Biochemist: The target is an ester cyclase from Chitinophagaceae: MDTILEKNKAIVKRFNYEVIQGKNAQAFDEIVHAQFVNHSVPAGAGNAGKDGVLQFLQLMWQVFPDLNVTINMQIAEDDLVMTYKTFQGTHKGTYMGIEPTNKSVSFSTIDIIRLNDDQAIEHWSIRDNSALWQQLTQNK

The starting minibinder is: DYEYLYDLFDDFIEERGLSDDEAEQLLERLEEMIEEYGDALYYFEDIFDDVFEYMVEQIREEN

Structural biologist: Every structure and binding outcome here is a computer prediction rather than a measurement.

Biochemist: Does the binder's E45R mutant represent an improvement in binding?

Structural biologist: No, a predicted regression. E45, in helix 3, only grazes target P42. Arginine rests against that proline and hydrogen-bonds to the target's S40 backbone, but binder Y43 loses target G52. The new contacts may come at the expense of that neighbour's fit.

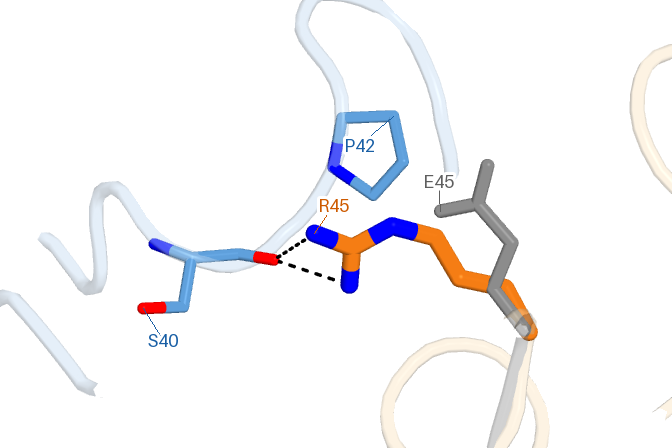
E45R, with the old side chain gray, the new one orange, and target S40 and P42 blue. Throughout, dashed lines are the polar contacts of just the one model drawn; the text goes by what most predictions agree on, which may be fewer bonds.

Biochemist: Does the Y42F mutant lose affinity?

Structural biologist: No, predicted affinity is preserved. Y42 lies against target V41, P42 and A45, while phenylalanine keeps only A45. The hydroxyl seems dispensable, but without a gain the starting design remains the current lead.

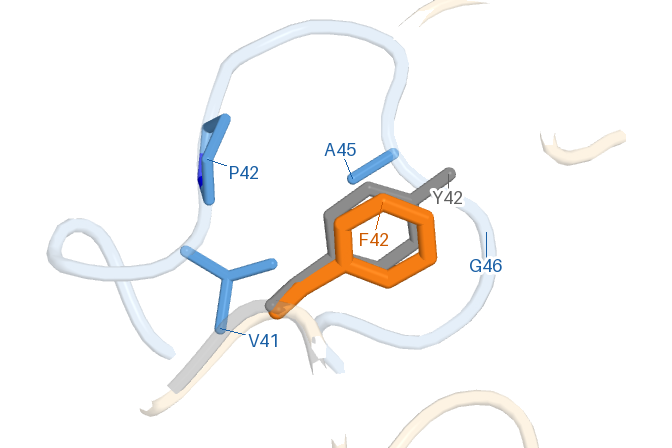
Y42F beside target V41, P42, A45 and G46.

Biochemist: Is E45A going to bind worse?

Structural biologist: No, about equally in the prediction. Alanine skims target P42 as glutamate does, although binder Y42 loses that proline. The negative charge apparently contributes little.

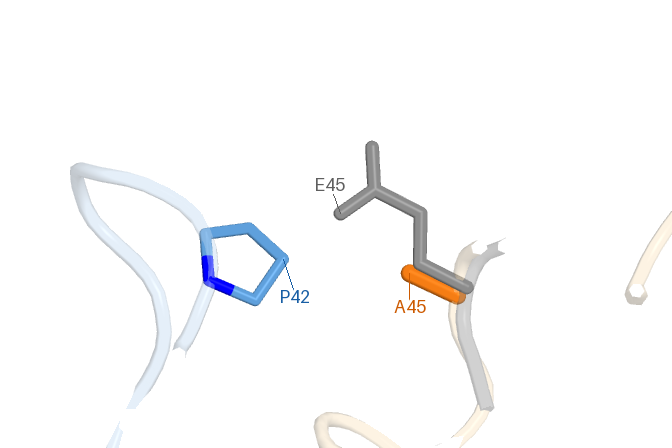
E45A near target P42.

Biochemist: How's binding affected by Y43N, F48Q and D50T together?

Structural biologist: Very negatively, by prediction. In the current lead, Y43 hydrogen-bonds to target N38, meets target V41, G52 and F56, and bonds through its backbone to target N129. Binder F48 and D50 touch target M96 and W133, respectively. The mutant cannot be placed reliably. Trading two aromatic rings for amides could remove important packing, but no single substitution can be blamed.

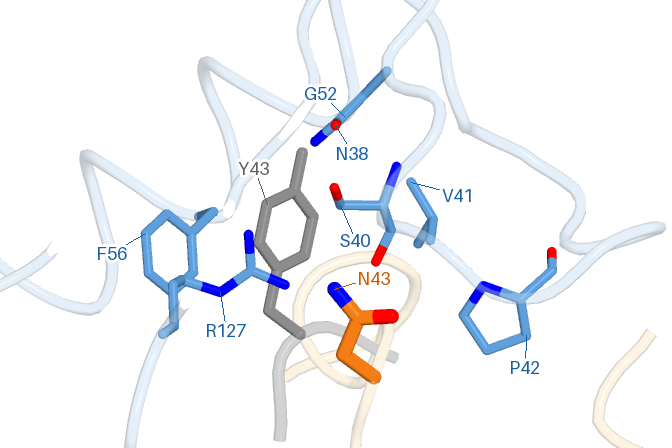
Y43N laid onto the earlier design's pose, near target N38, V41, G52 and F56.

Biochemist: Is F44H an improvement?

Structural biologist: No, modelled binding regresses. F44 nestles among target F56, L59, M60, Y95 and M96. Histidine keeps only the last two, adding a hydrogen bond to Y95, while binder A40 picks up target L59. A smaller, more polar ring probably covers this greasy patch less well.

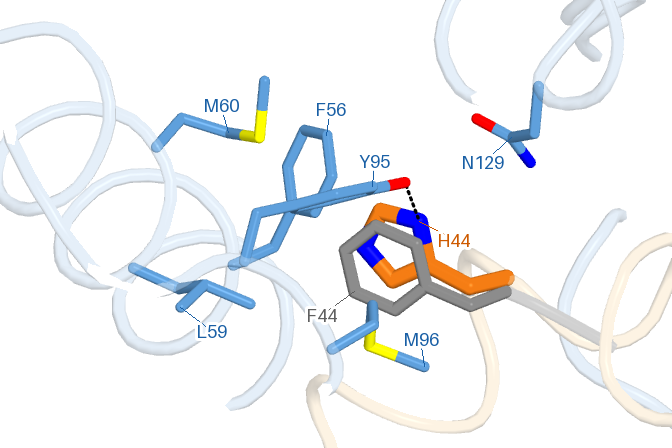
F44H among target F56, L59, M60, Y95 and M96.

Biochemist: Does combining Y37H, Y42F and D46F cost affinity?

Structural biologist: Yes, predicted affinity is lost. H37 retains target L59 and the bond to M96's backbone, but drops the bond to T94's. F42 touches target A45 and G46. Replacing D46 removes its hydrogen bonds to target N129, and phenylalanine finds no lasting partner. Binder I47 also loses target Y95, S130 and W133. Since Y42F alone is tolerated, suspicion falls on the other two, without separating them.

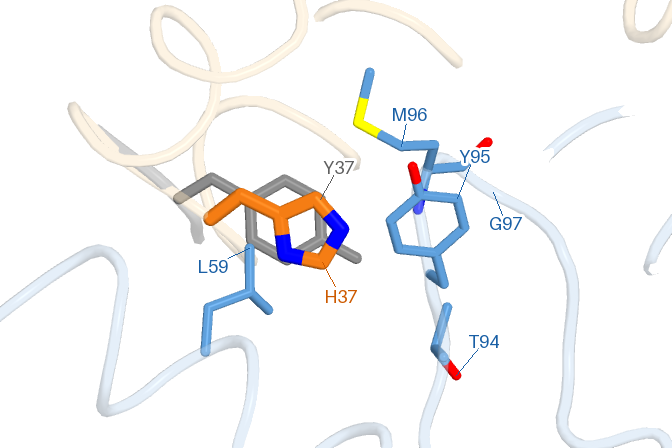
Y37H beside target L59, T94 and M96.

Biochemist: Will Y54M bind worse?

Structural biologist: No, it is expected to bind about equally. Y54, in helix 4, covers target I98, W133 and T137. Methionine exchanges T137 for G97, and binder I47 gains target M96. A flexible hydrophobic chain seems an adequate replacement, though it isn't carried forward.

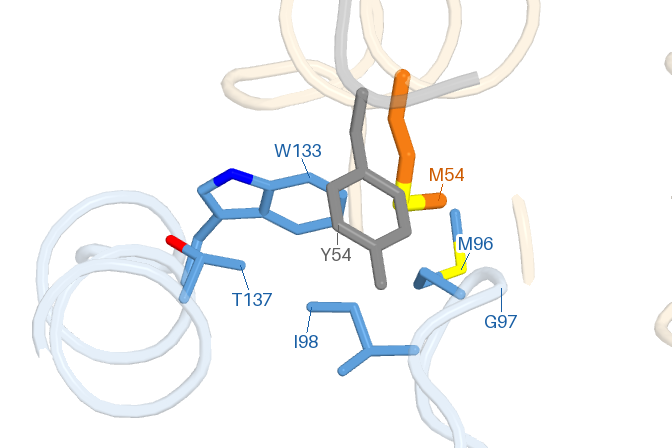
Y54M with target G97, I98, W133 and T137.

Biochemist: How do D46E, I47R and D50E affect binding?

Structural biologist: Negatively, in the prediction. In the binder's loop, E46 trades target N129 for Y95 and W133, hydrogen-bonding to Y95. R47 has no stable contact, whereas isoleucine meets target Y95, N129, S130 and W133. E50 only brushes W133. Binder Y43 also loses its bonds to target N38 and N129, gaining one to N47's backbone. A disturbed loop may be responsible, but the three effects are entangled.

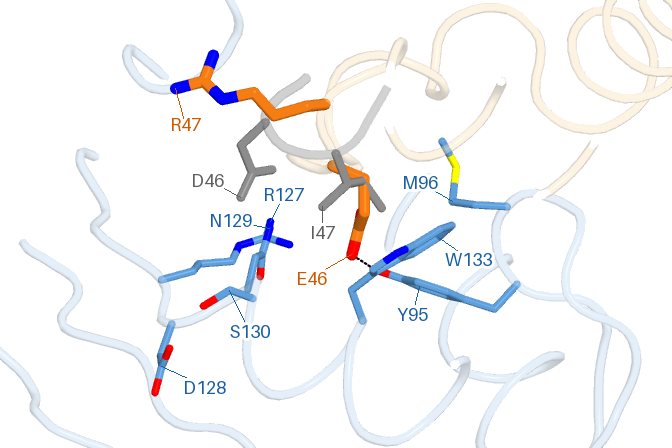
D46E and I47R near target Y95, N129, S130 and W133.

Biochemist: Does Y37F improve binding?

Structural biologist: No, it is a large predicted regression. Y37, in helix 2, leans on target L59 and hydrogen-bonds to the target backbone at T94 and M96. With phenylalanine, no dependable arrangement of the complex emerges. Only the hydroxyl is removed, which suggests that its bonds help position the binder.

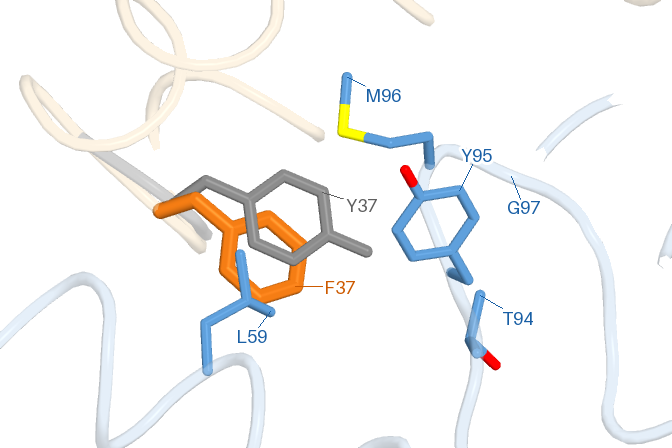
Y37F laid onto the earlier design's pose, beside target L59, T94 and M96.

Biochemist: Does E45V lose affinity?

Structural biologist: No, it gains predicted affinity and becomes the current lead. Valine settles against target P42, which glutamate hardly reaches. Binder Y42 gives up that proline, while binder Y4 and A40 gain target A45 and L59, respectively. A compact, branched hydrophobic group may suit the proline ring better than tiny alanine or a long charged chain.

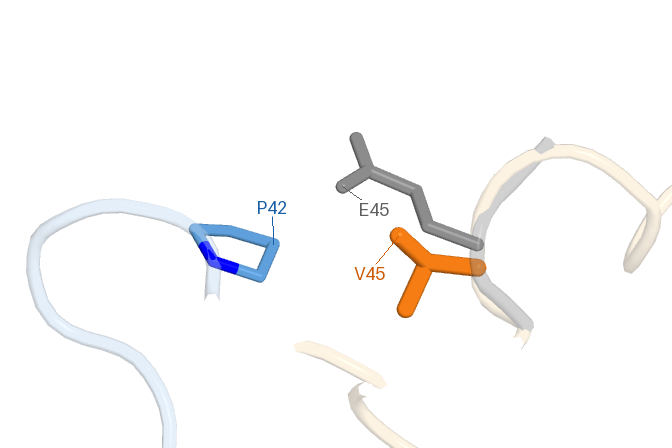
E45V beside target P42.

Biochemist: With V45 in place, is Y42M going to bind worse?

Structural biologist: Yes, worse by prediction. Y42 now touches target V41, A45 and G46, and methionine keeps only A45. The new Y4 and A40 contacts disappear, as does binder D39's backbone bond to target Q55, though binder Y54 gains target T137. Given the earlier tolerance of phenylalanine, the ring seems to matter.

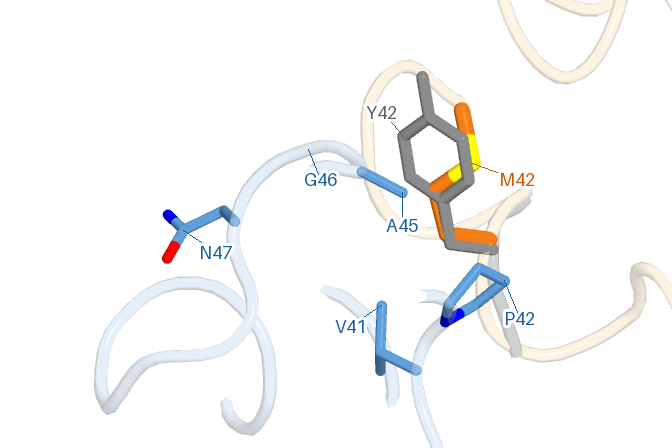
Y42M near target V41, A45 and G46.

Biochemist: How's binding affected by A40Y?

Structural biologist: Positively, the prediction says, making this the current lead. Alanine sits against target Q55 and L59, while tyrosine reaches V41, G52 and F56 and hydrogen-bonds to N38. The binder shifts: its E36 gains target L59 and its Y37 gains packing and a backbone bond with target M96, while its Y4 leaves target P42 and A45. Both the ring's fit and the repositioning could contribute.

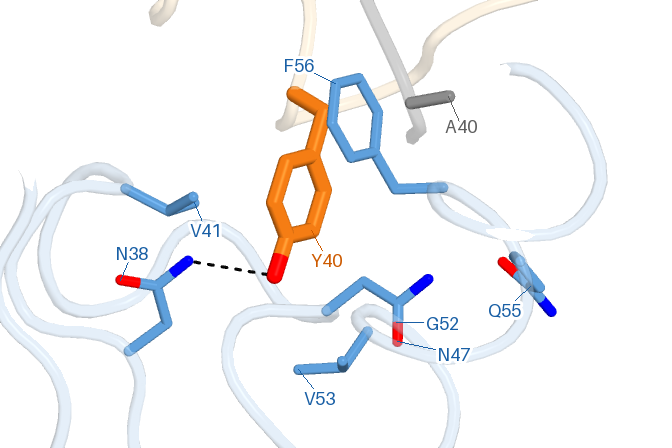
A40Y among target N38, V41, G52 and F56.

Biochemist: Does Y40R represent an improvement?

Structural biologist: No, a severe regression in modelled binding. Arginine touches only target Q55, abandoning tyrosine's packing and its bond to target N38. The binder shifts again, and its E36 loses target L59. A flexible, charged chain probably cannot fill the ring's largely nonpolar site.

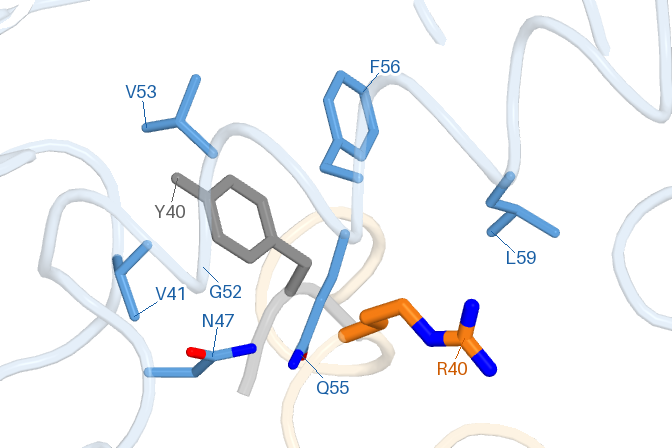
Y40R with target V41, G52, Q55 and F56.

Biochemist: Does Y43Q lose affinity?

Structural biologist: No, computed affinity holds, and the current lead stays. Glutamine gives up target N38 and F56 but still meets S40 and hydrogen-bonds with R127 and N129. Binder Y37 gains target F56, and binder Y40 adds packing against target N38 and N47. With Y40 present, the ring at 43 may be redundant.

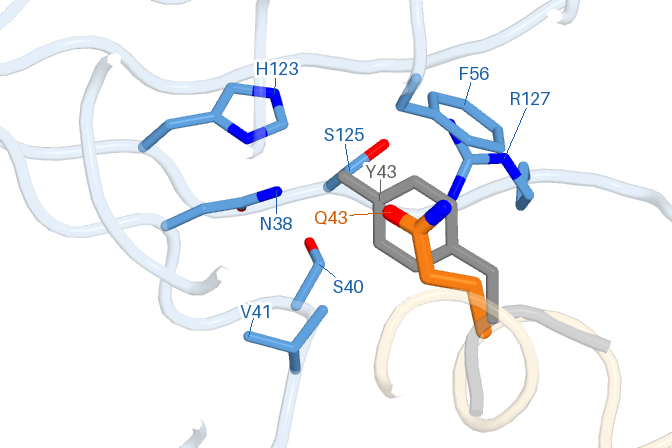
Y43Q near target N38, S40, F56 and R127.

Biochemist: Is Y40F going to bind worse?

Structural biologist: Yes, it is predicted to. Phenylalanine keeps target G52 and F56 and adds N47 and Q55, but loses V41 and the N38 hydrogen bond. Binder D39 also lets go of target N47. The hydroxyl plausibly holds the ring in a position that suits its neighbours.

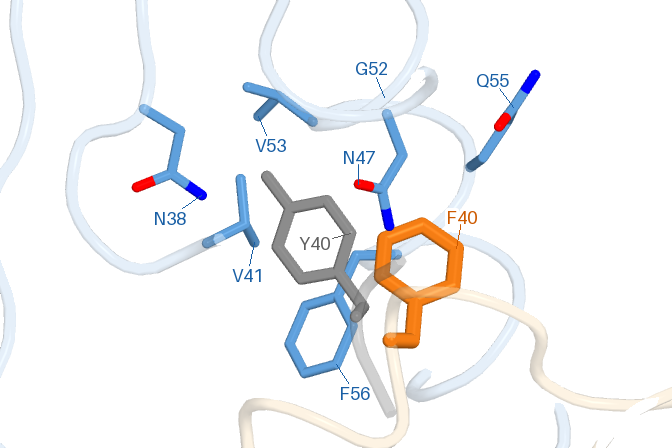
Y40F among target N38, N47, G52, Q55 and F56.

Biochemist: What does V51L do to binding?

Structural biologist: It weakens predicted binding. Both side chains reach from helix 4 to target M96 and W133, so the contacts don't explain the difference.

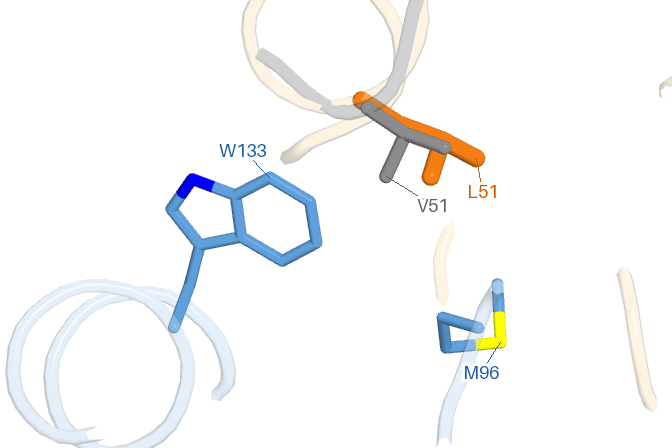
V51L beside target M96 and W133.

Biochemist: Is V51A an improvement?

Structural biologist: No, modelled binding is neither better nor worse, so valine stays. Alanine keeps target W133 and loses M96, which binder F48 picks up, perhaps compensating.

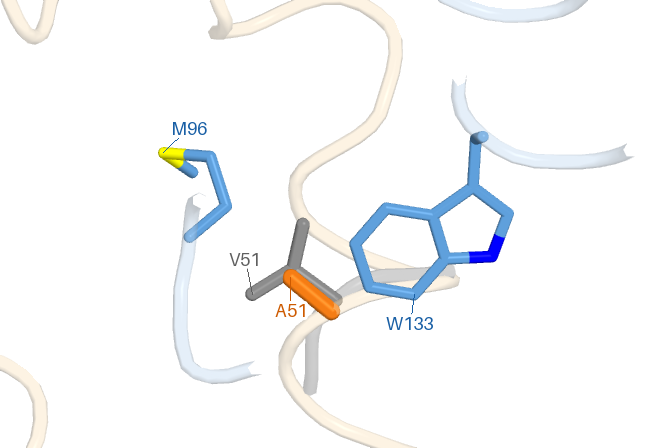
V51A beside target M96 and W133.

Biochemist: Does the mutant with M33L, Y43Q and F44Y lose affinity?

Structural biologist: No, it gains predicted affinity, and all three are kept. L33 touches target M96 as methionine does. Q43 retains packing with target S40 and R127 and its backbone bond to N129. Y44 keeps phenylalanine's target partners, F56, Y95, M96 and N129. The additions lie elsewhere: binder Y40 bonds to target V53's backbone, and binder I47 reaches target S130. Y43Q alone is neutral, so the gain may come from either other substitution or from the combination.

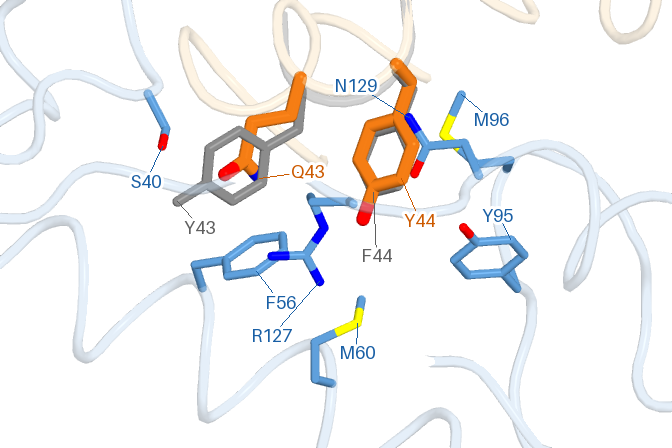
Y43Q and F44Y with target S40, F56, Y95, M96, R127 and N129.

Biochemist: Which design comes out best overall?

Structural biologist: The one carrying M33L, A40Y, Y43Q, F44Y and E45V, with a confidently modelled interface and far better predicted binding than the start: DYEYLYDLFDDFIEERGLSDDEAEQLLERLEELIEEYGDYLYQYVDIFDDVFEYMVEQIREEN

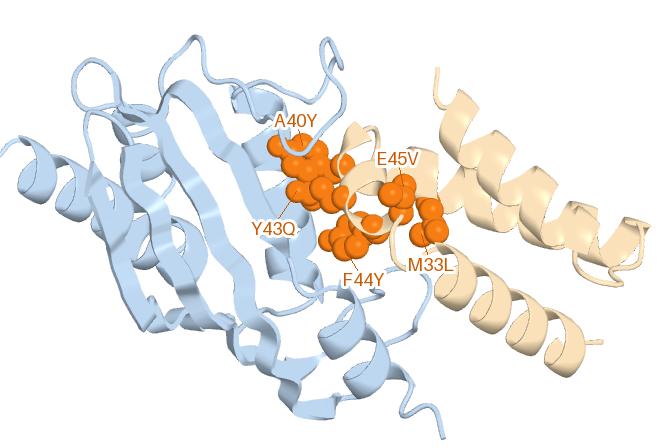
The final complex, target pale blue and binder pale orange, with side chains that differ from the start as orange spheres.

Biochemist: What does this target want from a binder?

Structural biologist: The predictions favor tyrosines at binder positions 37 and 40, where rings pack and hydroxyls can hydrogen-bond, to the target's M96 backbone and N38, respectively. They also favor phenylalanine or tyrosine at 44 against target F56, Y95 and M96, an aromatic ring at 42, and valine at 45, near target P42 when introduced. Binder D46 and I47 seem worth keeping around target N129 and W133, though that evidence comes from combined substitutions. There is room for glutamine at 43 once Y40 is present, alanine at 51 and methionine at 54.

The predictions disfavor removing the hydroxyl at binder position 37 or 40, arginine at 40 or 45, methionine at 42, histidine at 44 and leucine at 51. As R45 and H44 suggest, an extra hydrogen bond need not repay lost packing.